Student: The binder covers a patch of helices and loops, rich in charged side chains, on a bacterial polymerase beta nucleotidyltransferase domain-containing protein.

The target sequence is: MIKATPEQLKIISAILAVHVPGVEARVFGSRITGTPKDYSDLDLALVGAAKLDTAVIGNLREAFEESDIPFRVDIIDWHSISKEFQKIILKKYEVLTP

The starting antibody Fv is: VH: QVQLQESGPGLVKPSETLSLTCTVSGFSISGAAVHWVRQAPGKGLEWLGVIDVGLDIEYNTPFTSRLTISVDTSKNQFSLKLSSVTAADTAVYYCARIRHDGLDHWGQGTLVTVSS VL: EIVLTQSPDFQSVTPKEKVTITCRASQSIDDNLHWYQQKPDQSPKLLIKHASTLESGIPSRFSGSGSGTDFTLTINSLEAEDAATYYCQQNGIPPATFGQGTKLEIK

Co-folded model of the target and the binder:
């Protein structure tokens, strides 16, 4: 279970649906492992068919900055991180569903 | 326009319970988080705790036995209760909204004096 | 708990000078360090988030830098209205903590 309120997840999902439709978003890190603090970042790995355009990532980050959620949403491109880091995320994550 | 305003009694007797409310407007209280911070006269800022509406409450360690933070979403009000007060609890008490990890809007603060 | 130590505690400054305030954390907090300004009898005002991100509406003469344990707030050309007490705050490692404050006065 993702450690965030239903309203917070709804805001995040709505932004993702506008900017990266059809891209799987994996929540990982402290909000999945069950030890987050309320002000911990929410970590997202975006899994597209290939590496996402830098402009798309930039627009997505701007949209999160304009929202009223209490915490920072950290976005990484799945295809831009090391295979070792991918393995770490694969050990425990949840897919954010719309 | 985002607003927070603290209210409560200005004077509380030692050993009693300090009770404050923070009335908010201009943002959705659902999915929001509010922090409480105090400042003794002439001193620095001291973090008391946070409530993430509908999820969690965290208290600063020295206050875990005395501090209660809550919310009434129907009234757009956050509440703070601090039991067994002493003169050391004399301070201006603030509530503040957190947004992207920054406390971007603060109430005006309310002074509470603990005196016999 | 993370101790944030600010330096200096107090500084008397002249307008147009460059002013530097430091904040040192007792252990690494990555970039989870934020800066606030507080004028006498006023509530604190957010200046900088995550070490270096300027809050909307804050003049560009303010900037922040640092990561890990050592952080700096810079005012590049001090204005008289910048006379205030400045606080750093961390929320990377619970509980959230504030530095002791740095008071700037205008000569």
């Amino acid at each position: 279970m993702i450690k965030a309120t239903p309203e917070q997840l709804k805001i995040i999902s709505a932004i993702l649906a506008v900017h990266v439709p059809g891209v799987e978003a994996r929540v990982f890190g402290s909000r999945i492992t069950g030890t987050p603090k309320d002000y911990s970042d929410l970590d997202l790995a975006l899994v597209g068919a290939a590496k996402l355009d830098t402009a798309v990532i930039g627009n997505l980050r701007e949209a999160f900055e304009e929202s009223d959620i209490p915490f920072r949403v950290d976005i990484i491109d799945w295809h831009s991180i090391s295979k070792e880091f991918q393995k770490i995320i694969l050990k425990k994550y949840e897919v954010l569903t719309p | 326009q985002v607003q927070l305003q603290e209210s409560g009694p200005g004077l509380v007797k030692p050993s009693e319970t300090l009770s404050l409310t923070c009335t908010v407007s201009g943002f959705s209280i659902s999915g929001a988080a509010v922090h409480w911070v105090r400042q003794a006269p002439g001193k620095g800022l001291e973090w008391l705790g946070v409530i993430d509406v509908g999820l969690d409450i965290e208290y600063n360690t020295p206050f875990t036995s005395r501090l209660t933070i809550s919310v009434d979403t129907s009234k757009n009000q956050f509440s703070l209760k601090l039991s067994s007060v002493t003169a050391a609890d004399t301070a201006v008490y603030y509530c503040a909204r957190i947004r992207h990890d920054g406390l971007d809007h603060w109430g005006q603060g309310t002074l509470v004096t603990v005196s016999s | 708990e993370i101790v944030l130590t600010q330096s200096p505690d107090f500084q008397s400054v002249t307008p147009k000078e460059k002013v530097t305030i430091t904040c040192r954390a007792s252990q690494s907090i990555d970039d989870n360090l934020h800066w606030y300004q507080q004028k006498p009898d006023q509530s604190p005002k957010l200046l900088i988030k995550h070490a270096s991100t300027l809050e909307s509406g804050i003049p560009s003469r303010f900037s922040g830098s640092g990561s890990g344990t050592d952080f700096t707030l810079t005012i590049n050309s001090l204005e008289a209205e910048d006379a205030a007490t400045y606080y750093c705050q961390q929320n990377g490692i619970p509980p959230a903590t504030f530095g002791q404050g740095t008071k700037l006065e205008i000569k």

How do they meet?

Tutor: All structures and effects on binding here are computed, not measured. Numbering runs sequentially along each chain. Heavy-chain CDR3 lies along target F64 to F71, while the light chain reaches target K37, Y39, E65 and R72. Each candidate is compared with the template, the best design so far.

Student: What does heavy-chain I98->W do?

Tutor: It is predicted to weaken binding greatly. Isoleucine rests against target P70, whereas the tryptophan candidate cannot be placed reliably. Its rigid rings may be too bulky there.

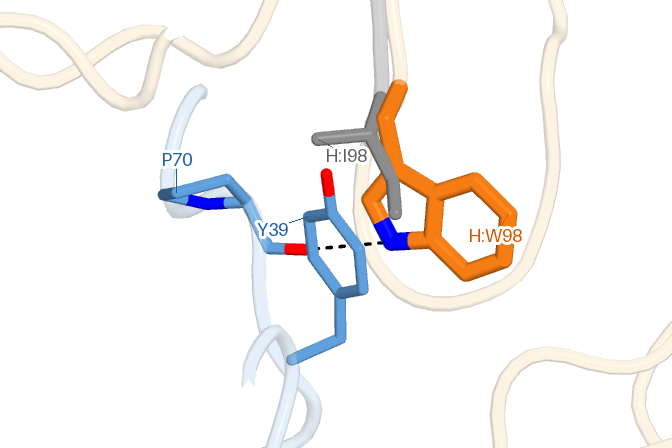
Heavy-chain I98->W beside target Y39 and P70, with the old side chain gray, the new one orange and target residues blue. Only one of the repeated predictions is pictured each time, with dashes for its possible hydrogen bonds; some don't hold up in repeat predictions, and the text doesn't count them.

Student: And heavy-chain D52->R with light-chain N91->D?

Tutor: The calculation strongly disfavors the pair. In the template, heavy-chain D52 hydrogen-bonds to target Q8 and light-chain N91 touches target Y39. The new arrangement is uncertain, and neither change can be blamed alone.

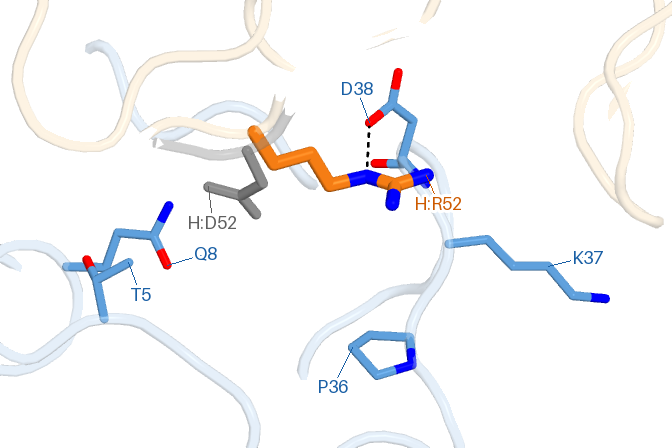
Heavy-chain D52->R near target Q8, K37 and D38.

Student: What about light-chain H50->D?

Tutor: This is expected to reduce affinity. Histidine lies against target R72. An acid might seem a natural partner for arginine, but no dependable structure emerges to support that pairing.

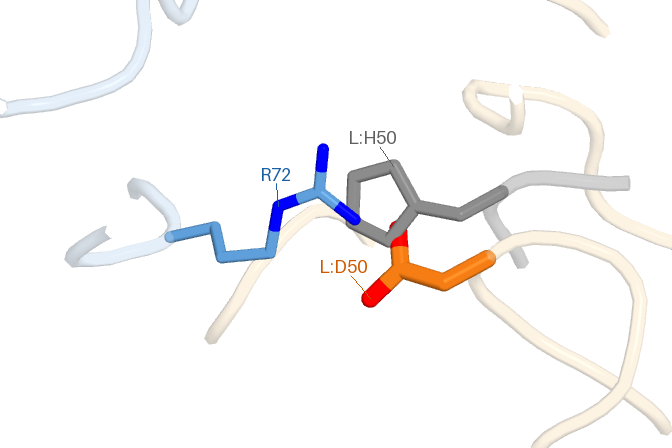
Light-chain H50->D beside target R72.

Student: And light-chain H50->E?

Tutor: It too is predicted to impair binding, again with uncertain geometry. The longer acid is no substitute either, suggesting that target R72 suits the histidine ring better than a negative charge here.

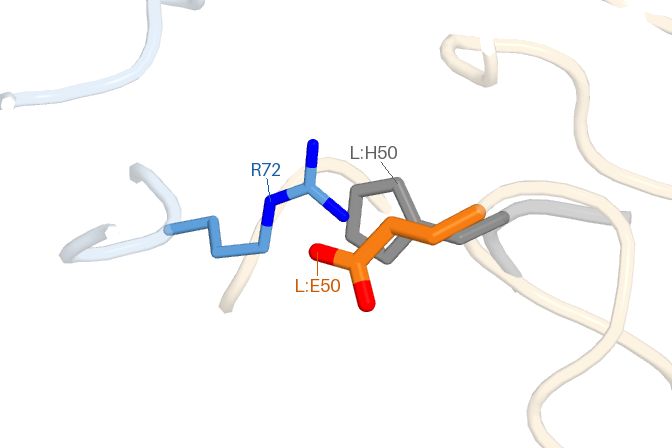
Light-chain H50->E beside target R72.

Student: How does light-chain A96->L fare?

Tutor: Predicted binding stays about the same. Alanine has no consistent target contact, while leucine makes a backbone hydrogen bond with target Y39, to no evident benefit.

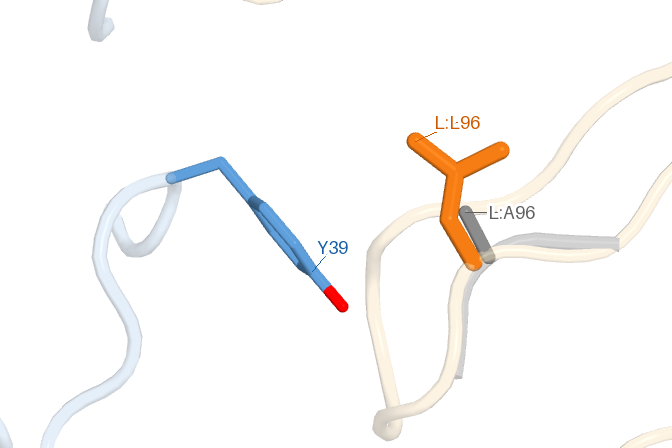
Light-chain A96->L beside target Y39.

Student: Suppose we combine heavy-chain D56->P and H100->N?

Tutor: The calculation is indifferent. Proline grazes target D38, where aspartate has no stable contact. Asparagine keeps the main-chain bonds to target I69 and P70 but drops histidine's hydrogen bonds to the target backbone at F64, E65 and S67. Elsewhere, the heavy chain gains contacts with target K37 and D38, while its R99 loses a salt bridge to target D68.

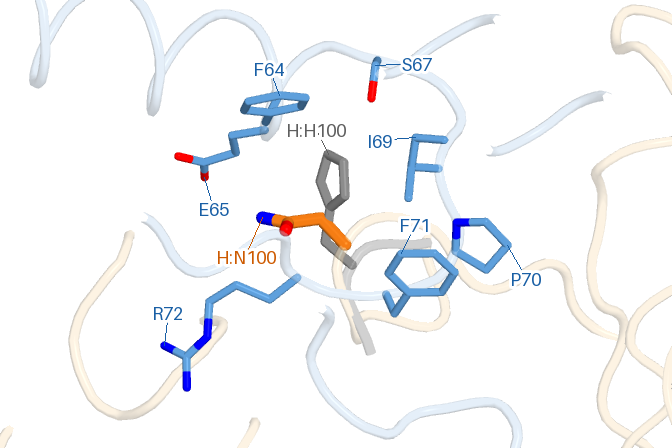
Heavy-chain H100->N among target F64, E65, S67 and I69.

Student: What of heavy-chain D52->E with R99->N?

Tutor: Expected affinity hardly moves. Glutamate retains the bond to target Q8 and reaches target D38. Asparagine replaces arginine's salt bridge to target D68 with a hydrogen bond, and bonds to the target backbone at I69 instead of E65 and S67. Gains and losses may cancel.

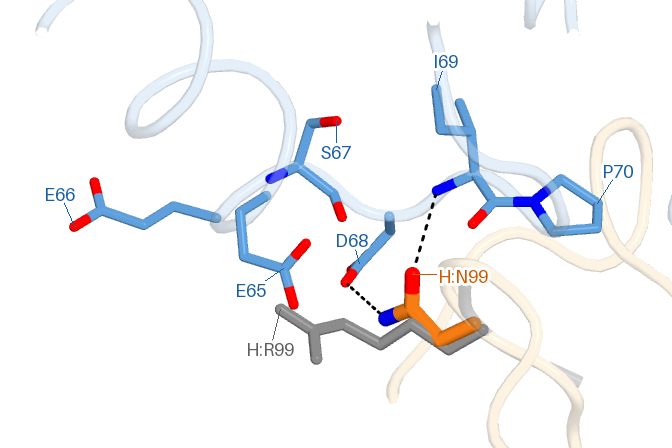
Heavy-chain R99->N near target E65, S67, D68 and I69.

Student: And heavy-chain I57->K with D101->F?

Tutor: This candidate is predicted to impair binding severely and has no trustworthy structure. In the template, heavy-chain I57 makes no steady contact, whereas D101 of that chain shares a main-chain bond with target P70 and touches target F71.

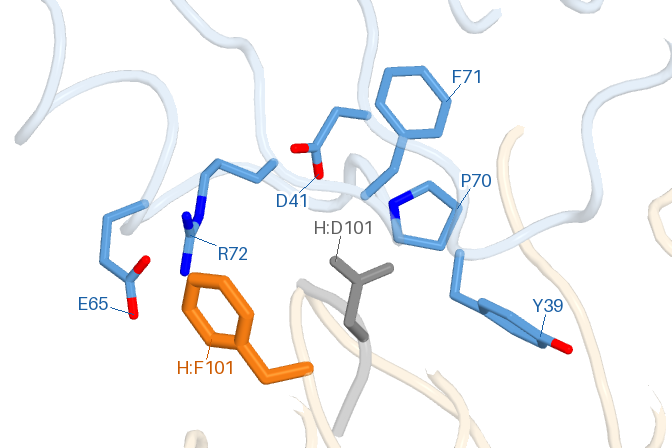
Heavy-chain D101->F near target D41, P70 and F71.

Student: What about heavy-chain D101->F alone?

Tutor: It is also strongly disfavored by the calculation, so this change suffices for a large loss. Aspartate sits near the like-charged target D41, but any relief from repulsion may be outweighed by a poorly fitting ring. The geometry is too uncertain to tell.

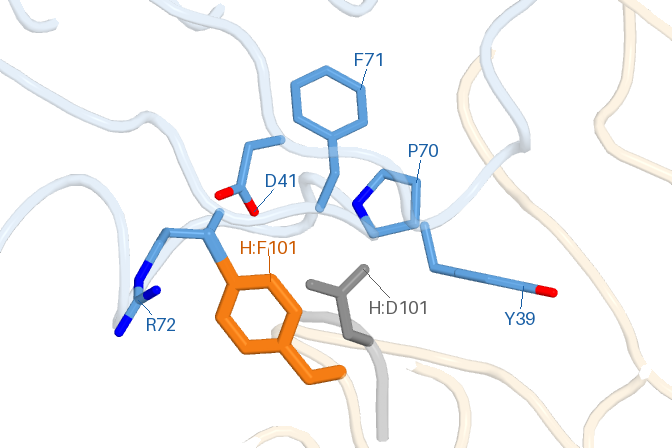
Heavy-chain D101->F among target Y39, D41, F71 and R72.

Student: How about heavy-chain D52->Y with H100->V?

Tutor: Together they are expected to reduce affinity sharply. Valine's side chain cannot reproduce histidine's hydrogen bonds to the target backbone, and tyrosine replaces a partner of target Q8. Without a reliable structure or separate candidates, the cause stays open.

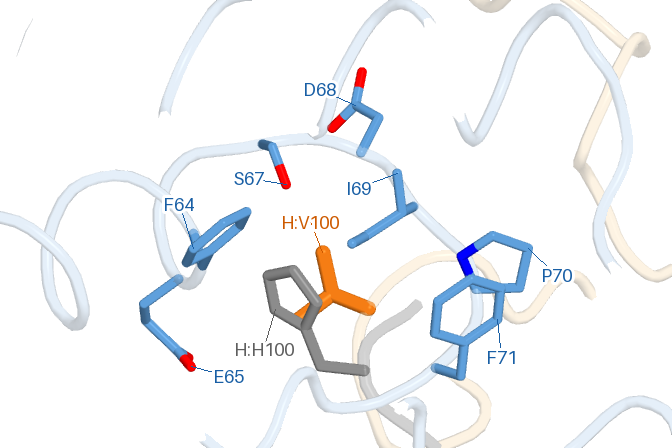
Heavy-chain H100->V laid onto the template's pose, near target F64, E65 and S67.

Student: What does heavy-chain H100->N do alone?

Tutor: It is predicted to improve binding, and this candidate becomes the template. Asparagine keeps the packing against target E65 and the main-chain bonds to target I69 and P70. Histidine's other hydrogen bonds disappear, as does the salt bridge from heavy-chain R99 to target D68, so the contacts do not explain the gain. Heavy-chain D56->P apparently offsets it in the earlier pair.

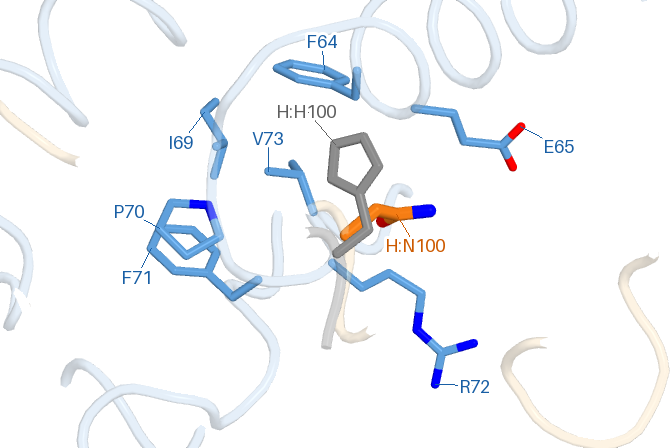
Heavy-chain H100->N near target E65, I69 and P70.

Student: And light-chain P94->L?

Tutor: This is expected to enhance affinity, and it joins heavy-chain N100 in the template. Both proline and leucine lie against target K37 and Y39, and heavy-chain I98 now meets that tyrosine too. The larger, more flexible leucine may fit better against the aromatic ring and lysine's hydrocarbon stem.

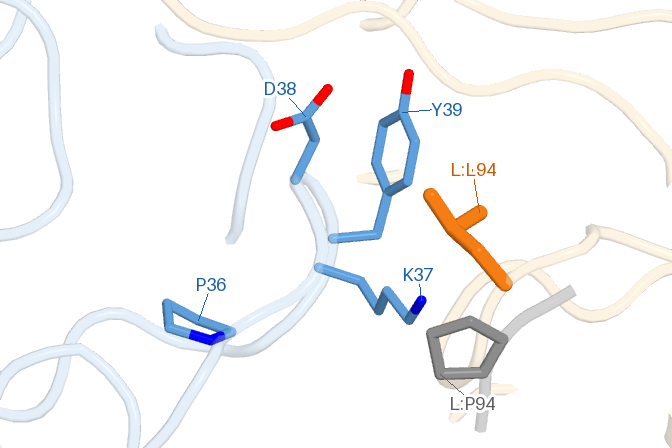
Light-chain P94->L beside target K37 and Y39.

Student: What happens with heavy-chain I98->Q?

Tutor: Predicted binding holds level, so isoleucine stays. Glutamine preserves the packing against target Y39 and P70 and adds a hydrogen bond to that proline's backbone. The bond may only repay the cost of taking an amide out of water.

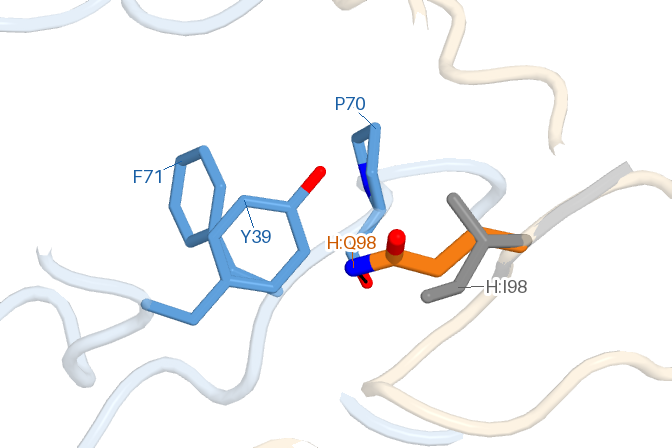
Heavy-chain I98->Q near target Y39, P70 and F71.

Student: And light-chain H50->Q?

Tutor: Binding is predicted to weaken greatly. Glutamine still touches target R72, so the contacts offer no explanation. Considering the acids too, I infer that histidine's flat ring matters against arginine.

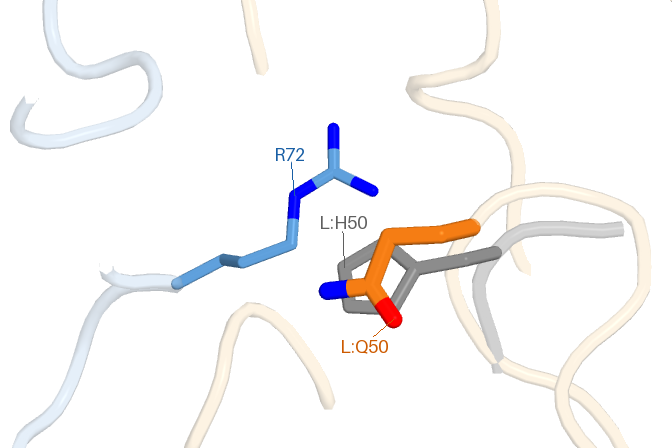
Light-chain H50->Q beside target R72.

Student: How does heavy-chain I98->R fare?

Tutor: The calculation shows no real preference. Arginine keeps isoleucine's contacts with target Y39 and P70 and bonds to their backbones, while heavy-chain D52 also engages that tyrosine. This position seems to accommodate flexible side chains more readily than tryptophan.

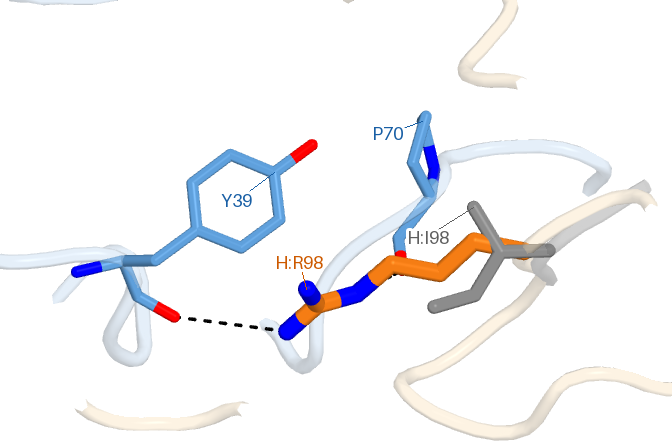
Heavy-chain I98->R beside target Y39 and P70.

Student: What about heavy-chain D52->Q?

Tutor: Expected affinity is essentially unchanged. Aspartate bonds to target Q8 but sits near the negative target D38, while glutamine makes no lasting contact. Losing both an attraction and a repulsion may balance out.

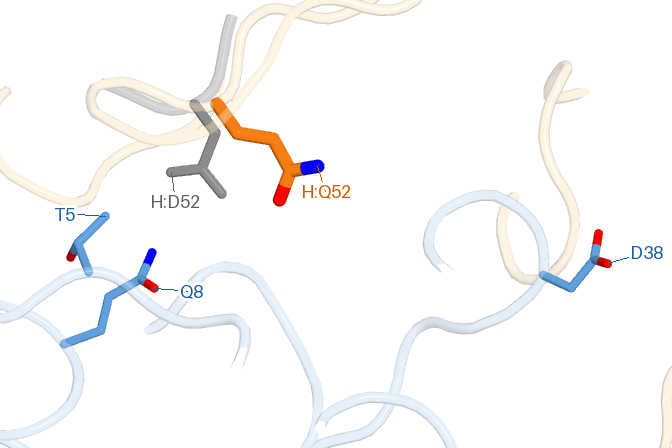
Heavy-chain D52->Q near target T5, Q8 and D38.

Student: And heavy-chain L55->I?

Tutor: That change is disfavored by the calculation. Either side chain lies against target K3, A4 and T5, and heavy-chain D52 even gains contact with target Y39. The contacts leave the loss unexplained, though branching nearer the backbone could strain the loop.

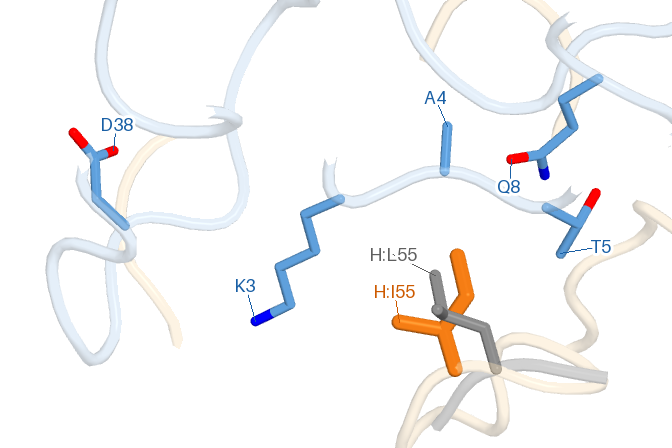
Heavy-chain L55->I beside target K3, A4 and T5.

Student: What of heavy-chain D52->H with N100->H?

Tutor: The pair is predicted to strengthen binding, and both enter the template. Heavy-chain H52 rests against target Y39, giving up the bond to target Q8 and removing a negative charge near target D38. The restored heavy-chain H100 bonds to the target backbone at F64 and S67.

Elsewhere, heavy-chain D56 bonds to target Y39, heavy-chain R99 regains its salt bridge to target D68, and heavy-chain D101 bonds to the backbone of target R72. Some packing is lost, including heavy-chain I98 against target Y39. Neither change can take the credit alone.

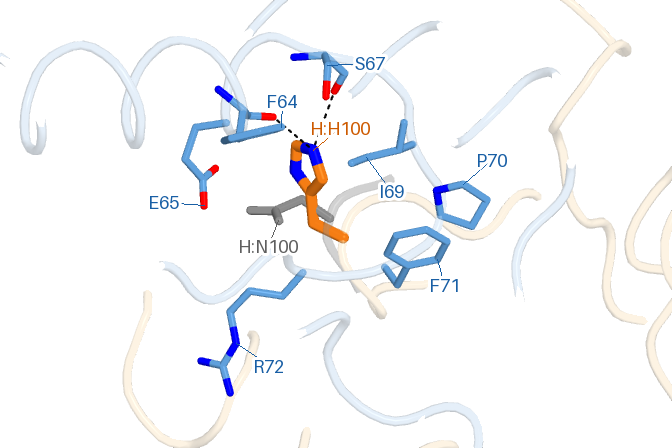
Heavy-chain N100->H among target F64, E65, S67 and I69.

Student: Which design comes out best overall?

Tutor: The one carrying heavy-chain D52->H and light-chain P94->L, with heavy-chain position 100 back at histidine. It is predicted to bind far more strongly than the start, and its interface is modelled with confidence.

Its sequence is: VH: QVQLQESGPGLVKPSETLSLTCTVSGFSISGAAVHWVRQAPGKGLEWLGVIHVGLDIEYNTPFTSRLTISVDTSKNQFSLKLSSVTAADTAVYYCARIRHDGLDHWGQGTLVTVSS VL: EIVLTQSPDFQSVTPKEKVTITCRASQSIDDNLHWYQQKPDQSPKLLIKHASTLESGIPSRFSGSGSGTDFTLTINSLEAEDAATYYCQQNGILPATFGQGTKLEIK

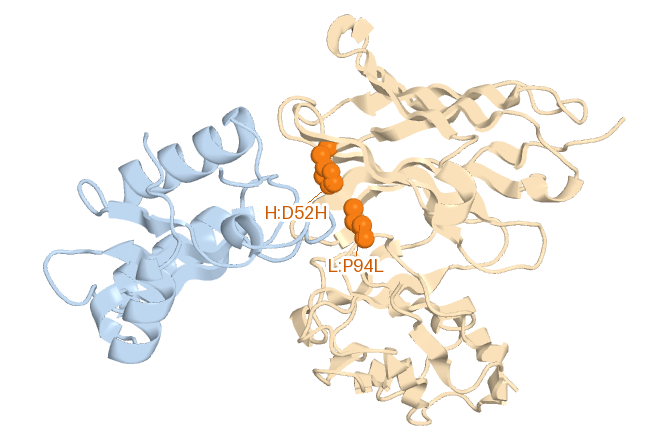
The whole final complex, with the target pale blue, the binder pale orange and side chains differing from the start as orange spheres.

Student: So what does this target want from a binder?

Tutor: The predictions favor a heavy-chain CDR3 that hydrogen-bonds along the target backbone between F64 and R72, with heavy-chain R97 and R99 pairing with target D68. Heavy-chain position 100 takes histidine or asparagine, depending on context, and position 98 accepts isoleucine, glutamine or arginine against target P70. Around target Y39, the favored combination is light-chain leucine 94 with heavy-chain histidine 52 and aspartate 56. Target R72 is best served by light-chain H50, with light-chain D31 supplying the salt bridge.

The predictions argue against tryptophan at heavy-chain 98, phenylalanine at heavy-chain 101, isoleucine at heavy-chain 55, and acids or glutamine at light-chain 50. Fit appears to matter more than simply adding a hydrogen bond or an opposite charge.